# Reading a nanobody interface with an E. coli transposase family protein

The starting design is a 119-residue nanobody modeled against a largely helical transposase family protein from Escherichia coli, possibly one domain of it.

Target: MELKKLMEHISIIPDYRQAWKVEHKLSDILLLTICAVISGAEGWEDIEDLGETHLNFLKQYGDFENGIPVHDTIARVVAGAYTLL

Starting nanobody: QVQLQESGGGLVQAGGSLRLSCAASGIGPSLKFLAWYRQTPGKQRERIAIILILGFTLYVDSVKGRFTISRDDAKNTMYLQMNSLIPEDTAVYYCNLIDLGPSGMTHFWGRGTQVTVSS

Predicted complex (target, then binder):
């Protein structure tokens, strides 16, 4: 997988949430979502567990020093980003 | 409701080519990942190709260089071009749509299409 190339492209997507301070960047949430789906996530609830399981890998490409966002946050952010993608 | 219908399967000689289609209906405005899986009797379904965001694609090693996944958004259709087929590619092929909506992530599956590669 050429994850570095993917991260280069998603990191330039504007974060539509810019008016309020956020704990996780849009690009990091998209990375988490992609990795979780590739790893077999069947729902947003699975993403938290899969994110924790693959945390060391995720840290190589994104900022997860504050851990994994809750799944409701992930779902809302991804749904809000649809028109940018 | 979302519905997926595969077509284009069949019998082909080794070395030949097939193009699978997956027509989607009932889809709404949301981020989606699209994938092809295959399954042989007695084994679990295996994802062989996936389209992620921004046109990025991934393949398992056994099909890389021979298979190409693509999509036509105007037709709501996904494709799998299969070249240089070998008997080991014999399987039921399923299309998969992963809807990344705000109220839930949902996998949708087609009914499958048989591909048989004769030696």
């Amino acid at each position: 997988m050429e994850l570095k190339k993917l991260m280069e492209h998603i990191s330039i997507i504007p974060d539509y949430r810019q008016a309020w301070k956020v704990e996780h960047k849009l690009s990091d949430i998209l990375l988490l979502t992609i990795c979780a789906v590739i790893s077999g996530a069947e729902g947003w609830e699975d993403i938290e567990d899969l994110g924790e399981t693959h945390l060391n890998f995720l840290k190589q490409y994104g900022d997860f020093e504050n851990g994994i966002p809750v799944h409701d946050t992930i779902a809302r952010v991804v749904a809000g980003a649809y028109t940018l993608l | 409701q979302v519905q997926l219908q595969e077509s284009g399967g069949g019998l082909v000689q080794a070395g030949g080519s097939l193009r699978l289609s997956c027509a989607a209906s009932g889809i709404g405005p949301s981020l989606k990942f699209l994938a092809w899986y295959r399954q042989t009797p007695g084994k679990q379904r295996e994802r062989i190709a996936i389209i992620l965001i921004l046109g990025f694609t991934l393949y398992v090693d056994s099909v890389k260089g021979r298979f190409t996944i693509s999509r036509d958004d105007a037709k709501n259709t996904m494709y799998l071009q299969m070249n240089s087929l070998i008997p080991e590619d014999t399987a039921v092929y399923y299309c998969n749509l992963i809807d990344l909506g705000p109220s839930g992530m949902t996998h949708f599956w087609g009914r499958g299409t048989q591909v048989t590669v004769s030696s």

All structures and binding effects here are computed estimates, untested by experiment. Numbering is sequential along each chain rather than by an antibody scheme, and residues belong to the nanobody unless marked as the target's.

All three binding loops take part. In CDR1, P29 rests on target Y82, L31 on target L85, and F33 on target I34 and V37. CDR2 covers a hydrophobic patch including target L6, I10 and I34, while CDR3 gathers around target W44. Framework R47 hydrogen-bonds to the backbone of target I38.

Each trial mutates the parent, meaning the best design so far.

## Contacts across the three loops

Trial 1. Would the P29->L/S30->Y/I53->S variant bind more weakly than the parent, or more strongly?

Prediction: Far more weakly, and the variant cannot be placed reliably. In the parent, P29 and S30 lie by target Y82, while I53 nestles against target I10, I34 and L85. Small, polar serine plausibly leaves that patch unfilled, though the CDR1 mutations may also contribute.

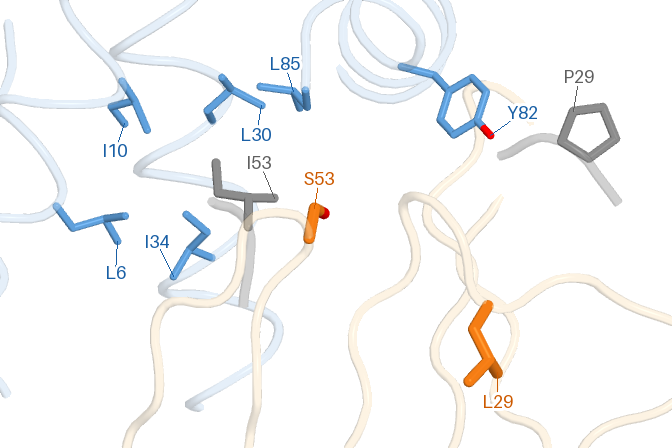
I53->S and P29->L, overlaid on the parent's pose near target I10, I34, Y82 and L85, with old side chains gray, new ones orange and target residues blue. Throughout, dashed lines are the polar contacts of just the one model drawn; some don't hold up in repeat predictions, and the text doesn't count them.

Trial 2. How does P102->E look for binding?

Prediction: Promising, as binding improves. This CDR3 position keeps its contact with target A79 and now also reaches target R76, although H107 leaves target E42. A longer, negative side chain may suit the nearby arginine, even without a modeled salt bridge. E102 is carried forward.

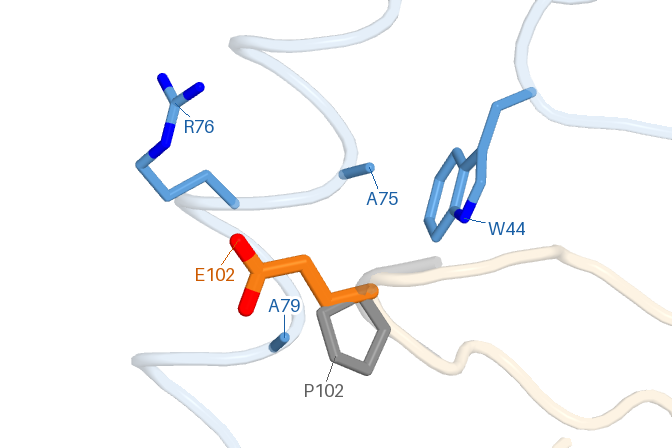
P102->E beside target W44, A75, R76 and A79.

Trial 3. Judge the S30->M/L58->I/H107->K variant: does binding drop?

Prediction: Yes, it drops. M30 settles against target Y82, and K107 forms a salt bridge with target E42. However, I58 only grazes target I38, I53 loses target I34, and M105 loses target V37 and W44. The lost hydrophobic packing may outweigh the new charge pair.

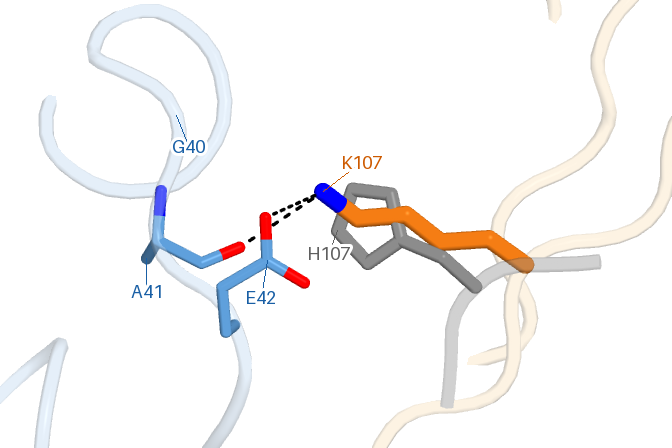
H107->K near target G40, A41 and E42.

Trial 4. Does F56->L/G101->F do anything to binding at all?

Prediction: Yes, it strengthens it. Position 56 still touches target L6, and the backbone at 101 still bonds to target W44. The gains lie nearby: E102 adds a backbone hydrogen bond to target W44 and contact with target A75, and M105 reaches target E42, although L54 loses target H9. CDR3 may sit better, but neither mutation can be credited alone. Both are kept.

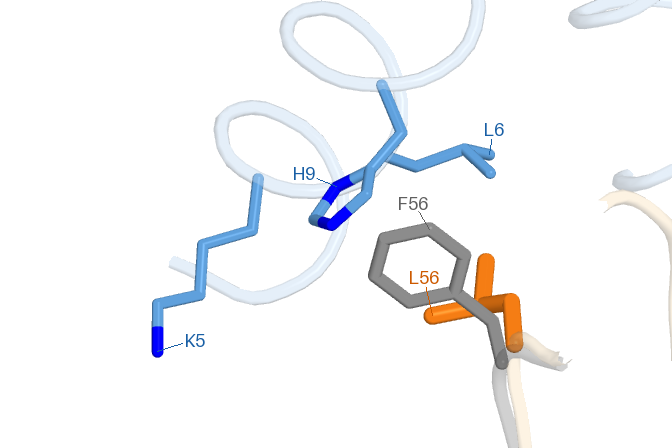
F56->L beside target K5, L6 and H9.

Trial 5. Would the L54->R variant bind more weakly than the parent, or more strongly?

Prediction: Probably neither; they are roughly equal. Arginine preserves this CDR2 position's contacts with target I13 and L85 and adds hydrogen bonds to the backbone of target L84 and L85. Such bonds may only repay the cost of displacing water. The parent stays.

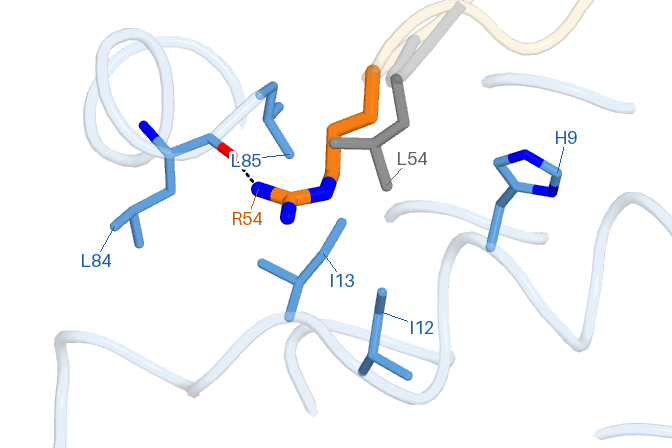
L54->R near target I13, L84 and L85.

## CDR3 around target W44

Trial 6. How does L100->R look for binding?

Prediction: Very poor; binding deteriorates sharply, and no dependable complex emerges. The parent's leucine lies against target W44. Arginine probably brings a charge into surroundings too hydrophobic to accommodate it.

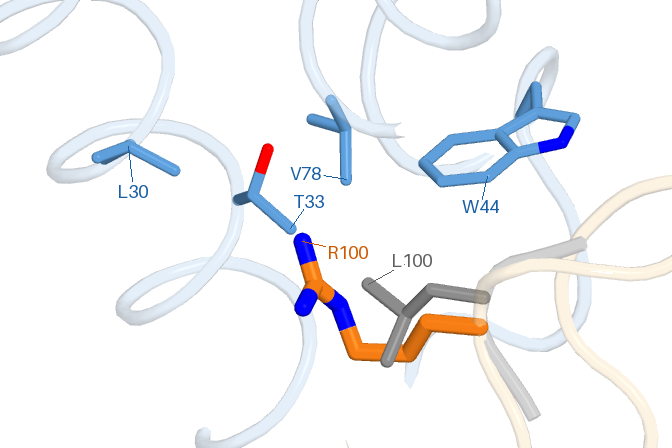
L100->R among target L30, T33, W44 and V78.

Trial 7. Judge the L52->V/L54->R/L100->F variant: does binding drop?

Prediction: No, it climbs. Where L100 meets only target W44, F100 also reaches target T33, V37 and V78. V52 keeps the contact with target I34, and R54 again bonds to the end of the target chain. Since L54->R alone is predicted to be neutral, better filling by the aromatic ring is a likely explanation, though V52 may contribute. All three mutations join the parent.

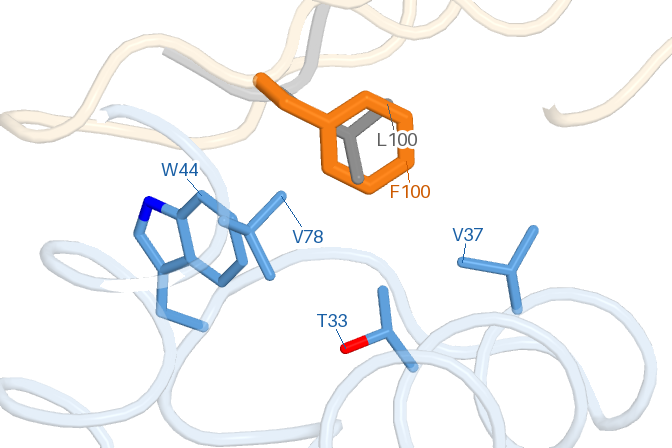
L100->F among target T33, V37, W44 and V78.

Trial 8. Does M105->N do anything to binding at all?

Prediction: Yes, it weakens it greatly, leaving the nanobody's placement uncertain. Methionine stretches across target E42, G43, W44 and I47. Shorter, polar asparagine presumably cannot replace that flexible, greasy cover.

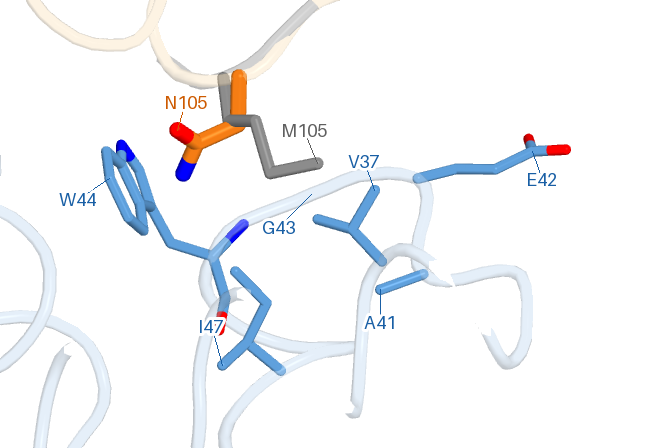
M105->N, overlaid on the parent's pose near target E42, G43, W44 and I47.

## CDR1 and the CDR3 backbone

Trial 9. Would the L31->F/G104->A variant bind more weakly than the parent, or more strongly?

Prediction: Much more weakly, most likely. F31 retains contact with target L85. A104 gains a backbone hydrogen bond to target W44, but F101 and E102 lose theirs, and L58 leaves target I38. Replacing flexible glycine may reshape CDR3, though this pair cannot show which mutation is responsible.

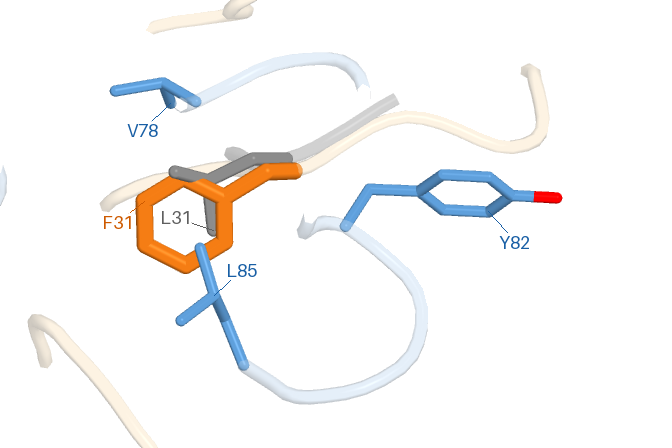
L31->F beside target V78, Y82 and L85.

Trial 10. How does S30->N/L31->F look for binding?

Prediction: Poor, with a steep decline. N30, like serine, only brushes target Y82. F31 spreads onto target V78 and Y82, but I53 loses target I34, and R54 loses its bonds to target L84 and L85. The ring may gain its contacts at CDR2's expense.

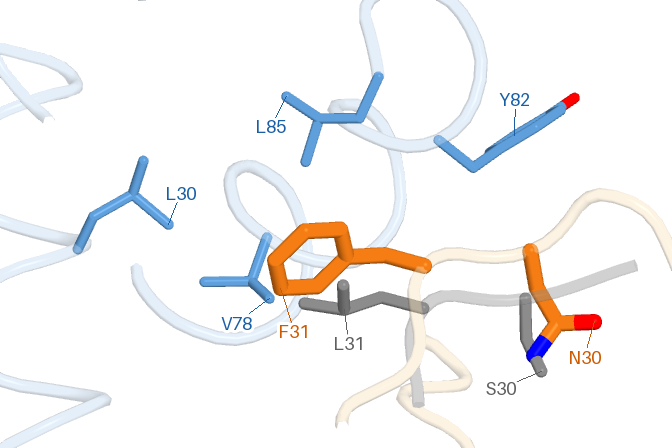
L31->F and S30->N near target L30, V78, Y82 and L85.

Trial 11. Judge the I98->M/G104->A variant: does binding drop?

Prediction: Yes, it drops a long way. M98 makes fuller contact with target V37 than isoleucine does. Meanwhile, backbone bonding to target W44 shifts from F101 and E102 to S103 and A104, and E102 leaves target A75. Both A104 variants thus disturb the same bonds, casting suspicion on the added methyl group.

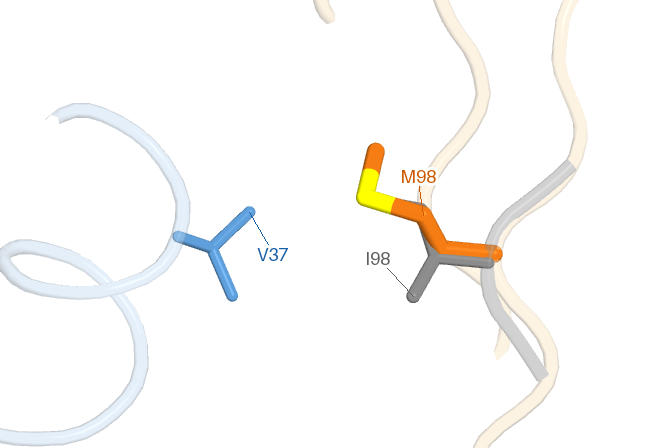
I98->M beside target V37.

Trial 12. Does L31->F alone do anything to binding?

Prediction: Yes, it weakens it severely. Phenylalanine touches target L30, V78, Y82 and L85, yet I53 loses target I10 and I34, and R54 loses its bond to target L84. The extra bulk seems to pry CDR2 away. This mutation could be enough to explain trials 9 and 10.

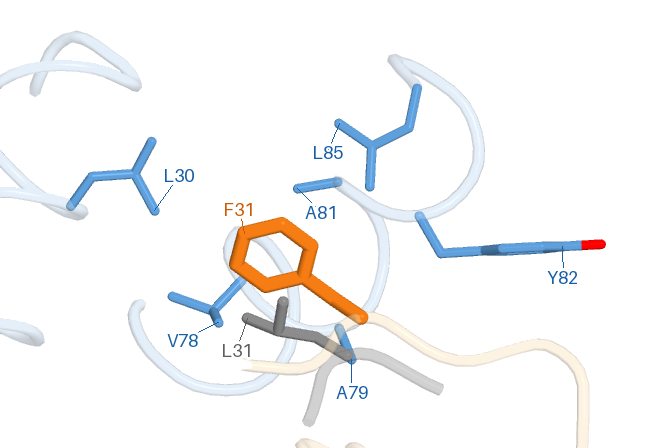
L31->F among target L30, V78, Y82 and L85.

## The hydrophobic face and its rim

Trial 13. Would the I50->M/L56->M/F100->Y variant bind more weakly than the parent, or more strongly?

Prediction: Far more weakly. In CDR2, M50 remains peripheral and M56 adds target K5. Y100 keeps target W44 but gives up target T33, V37 and V78, while H107 loses its bond to target A41. Tyrosine's hydroxyl may fit this mostly nonpolar site badly, although it is not tested alone.

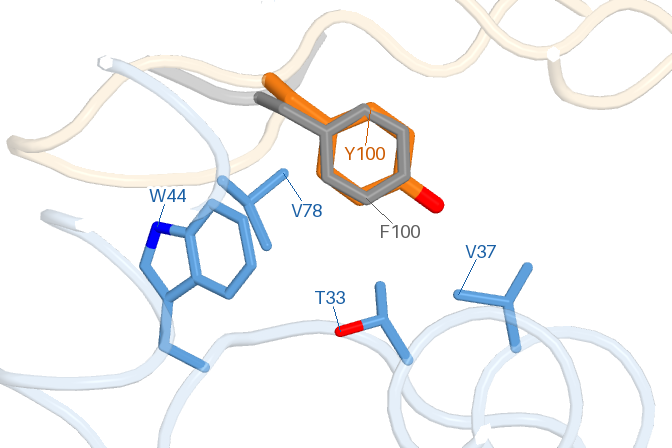
F100->Y near target T33, V37, W44 and V78.

Trial 14. How does K32->Q look for binding?

Prediction: Unremarkable, with binding about unchanged. Neither residue at this CDR1 position touches the target consistently, which probably explains why removing the charge matters little. The parent keeps K32.

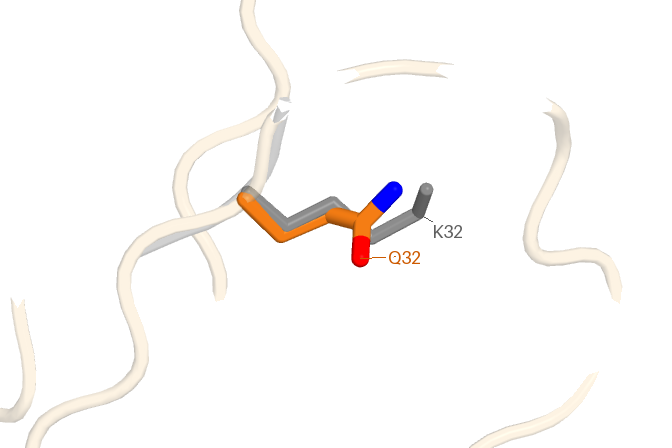
K32->Q, with no target residue close enough to draw.

Trial 15. Judge the P29->Y/L31->I/F100->L variant: does binding drop?

Prediction: Yes, it drops. Y29 stays on target Y82, and I31 adds target V78 and Y82, but L100 reaches only target W44. I53 also loses target I10, and E102 its bond to target W44. Underfilling at 100 and a changed shape at 31 are both plausible causes.

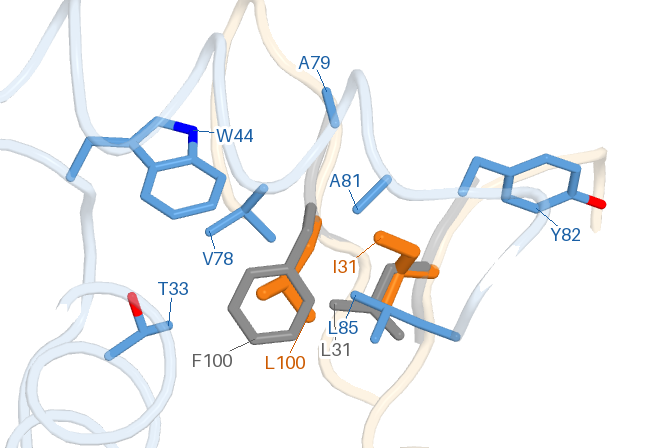
F100->L and L31->I near target T33, W44, V78, Y82 and L85.

Trial 16. Does I53->V/R54->I/L56->D do anything to binding at all?

Prediction: Yes, it weakens it. The shorter V53 keeps target L85 but loses target I10 and I34. I54 lies against target H9, I10 and I13 without arginine's hydrogen bonds. D56 bonds to target H9 but puts a charge beside hydrophobic target L6. Any of these CDR2 changes could contribute.

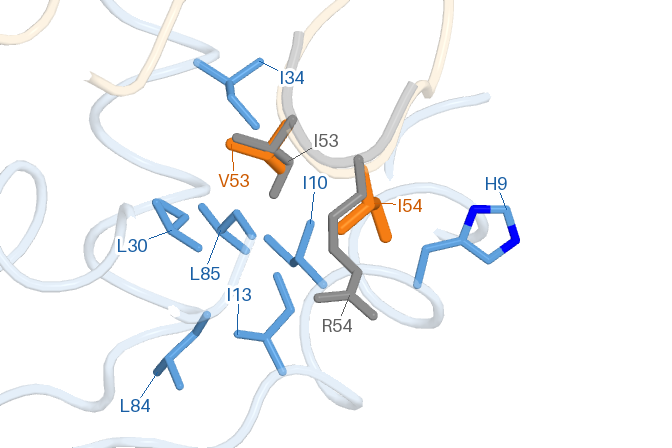
R54->I and I53->V near target H9, I10, I13, I34 and L85.

Trial 17. Would the G104->W/H107->V variant bind more weakly than the parent, or more strongly?

Prediction: Much more weakly. Despite its size, W104 hardly meets target W44, and valine cannot supply histidine's hydrogen bond to the backbone of target A41. S103 gains a backbone bond to target W44 while F101 and E102 lose theirs, again suggesting that the loop depends on glycine at 104.

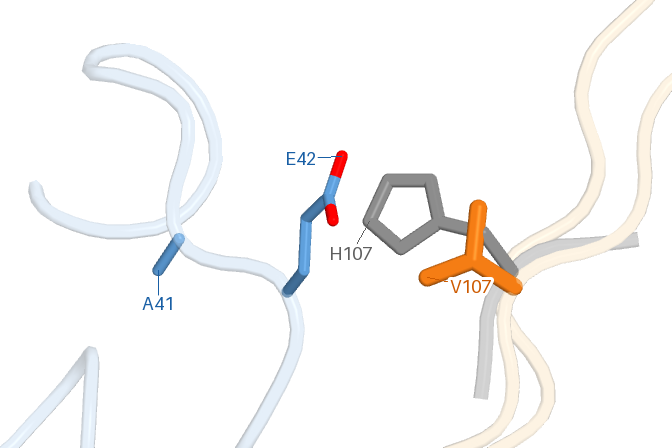
H107->V beside target A41 and E42.

Trial 18. How does S30->L/R54->P/F101->I look for binding?

Prediction: Very poor; binding falls steeply, even though E102 gains a salt bridge with target R76. Positions 30 and 101 interact much as before. Proline, however, gives up arginine's contacts with target I13, L84 and L85, and neighboring I53 loses target I10 and I34. Its rigid ring may distort CDR2, though the other mutations cannot be excluded.

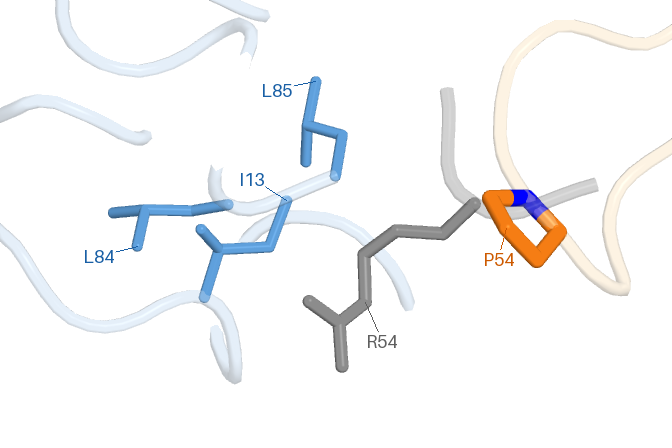
R54->P near target I13, L84 and L85.

## The assembled interface

The best design comes from trial 7 and carries L52->V/L54->R/F56->L/L100->F/G101->F/P102->E. It is predicted to bind far better than the start, with a confidently modeled interface.

Final nanobody: QVQLQESGGGLVQAGGSLRLSCAASGIGPSLKFLAWYRQTPGKQRERIAIIVIRGLTLYVDSVKGRFTISRDDAKNTMYLQMNSLIPEDTAVYYCNLIDFFESGMTHFWGRGTQVTVSS

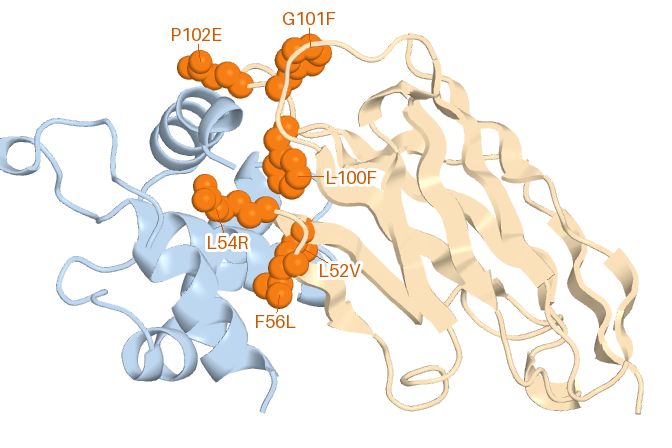
The whole final complex, with the target pale blue, the nanobody pale orange and side chains that differ from the start as orange spheres.

## What this target wants from a binder

The predictions favor hydrophobic side chains of well-matched size: phenylalanine at 100 against target T33, V37, W44 and V78, methionine at 105 over target W44 and I47, isoleucine at 53 against target I10 and I34, and leucine at 31 beside target L85.

Around that core, they favor glutamate at 102 near target R76, and a CDR3 whose backbone bonds to target W44 through 101 and 102, apparently helped by glycine at 104. Position 54 accepts leucine or arginine, and position 32 lysine or glutamine.

They argue against arginine at 100, asparagine at 105 and phenylalanine at 31. With less certainty, since these mutations come in combinations, they also disfavor tyrosine at 100, smaller residues at 53 and proline at 54. In these models, a new contact seldom pays when it displaces the existing hydrophobic core.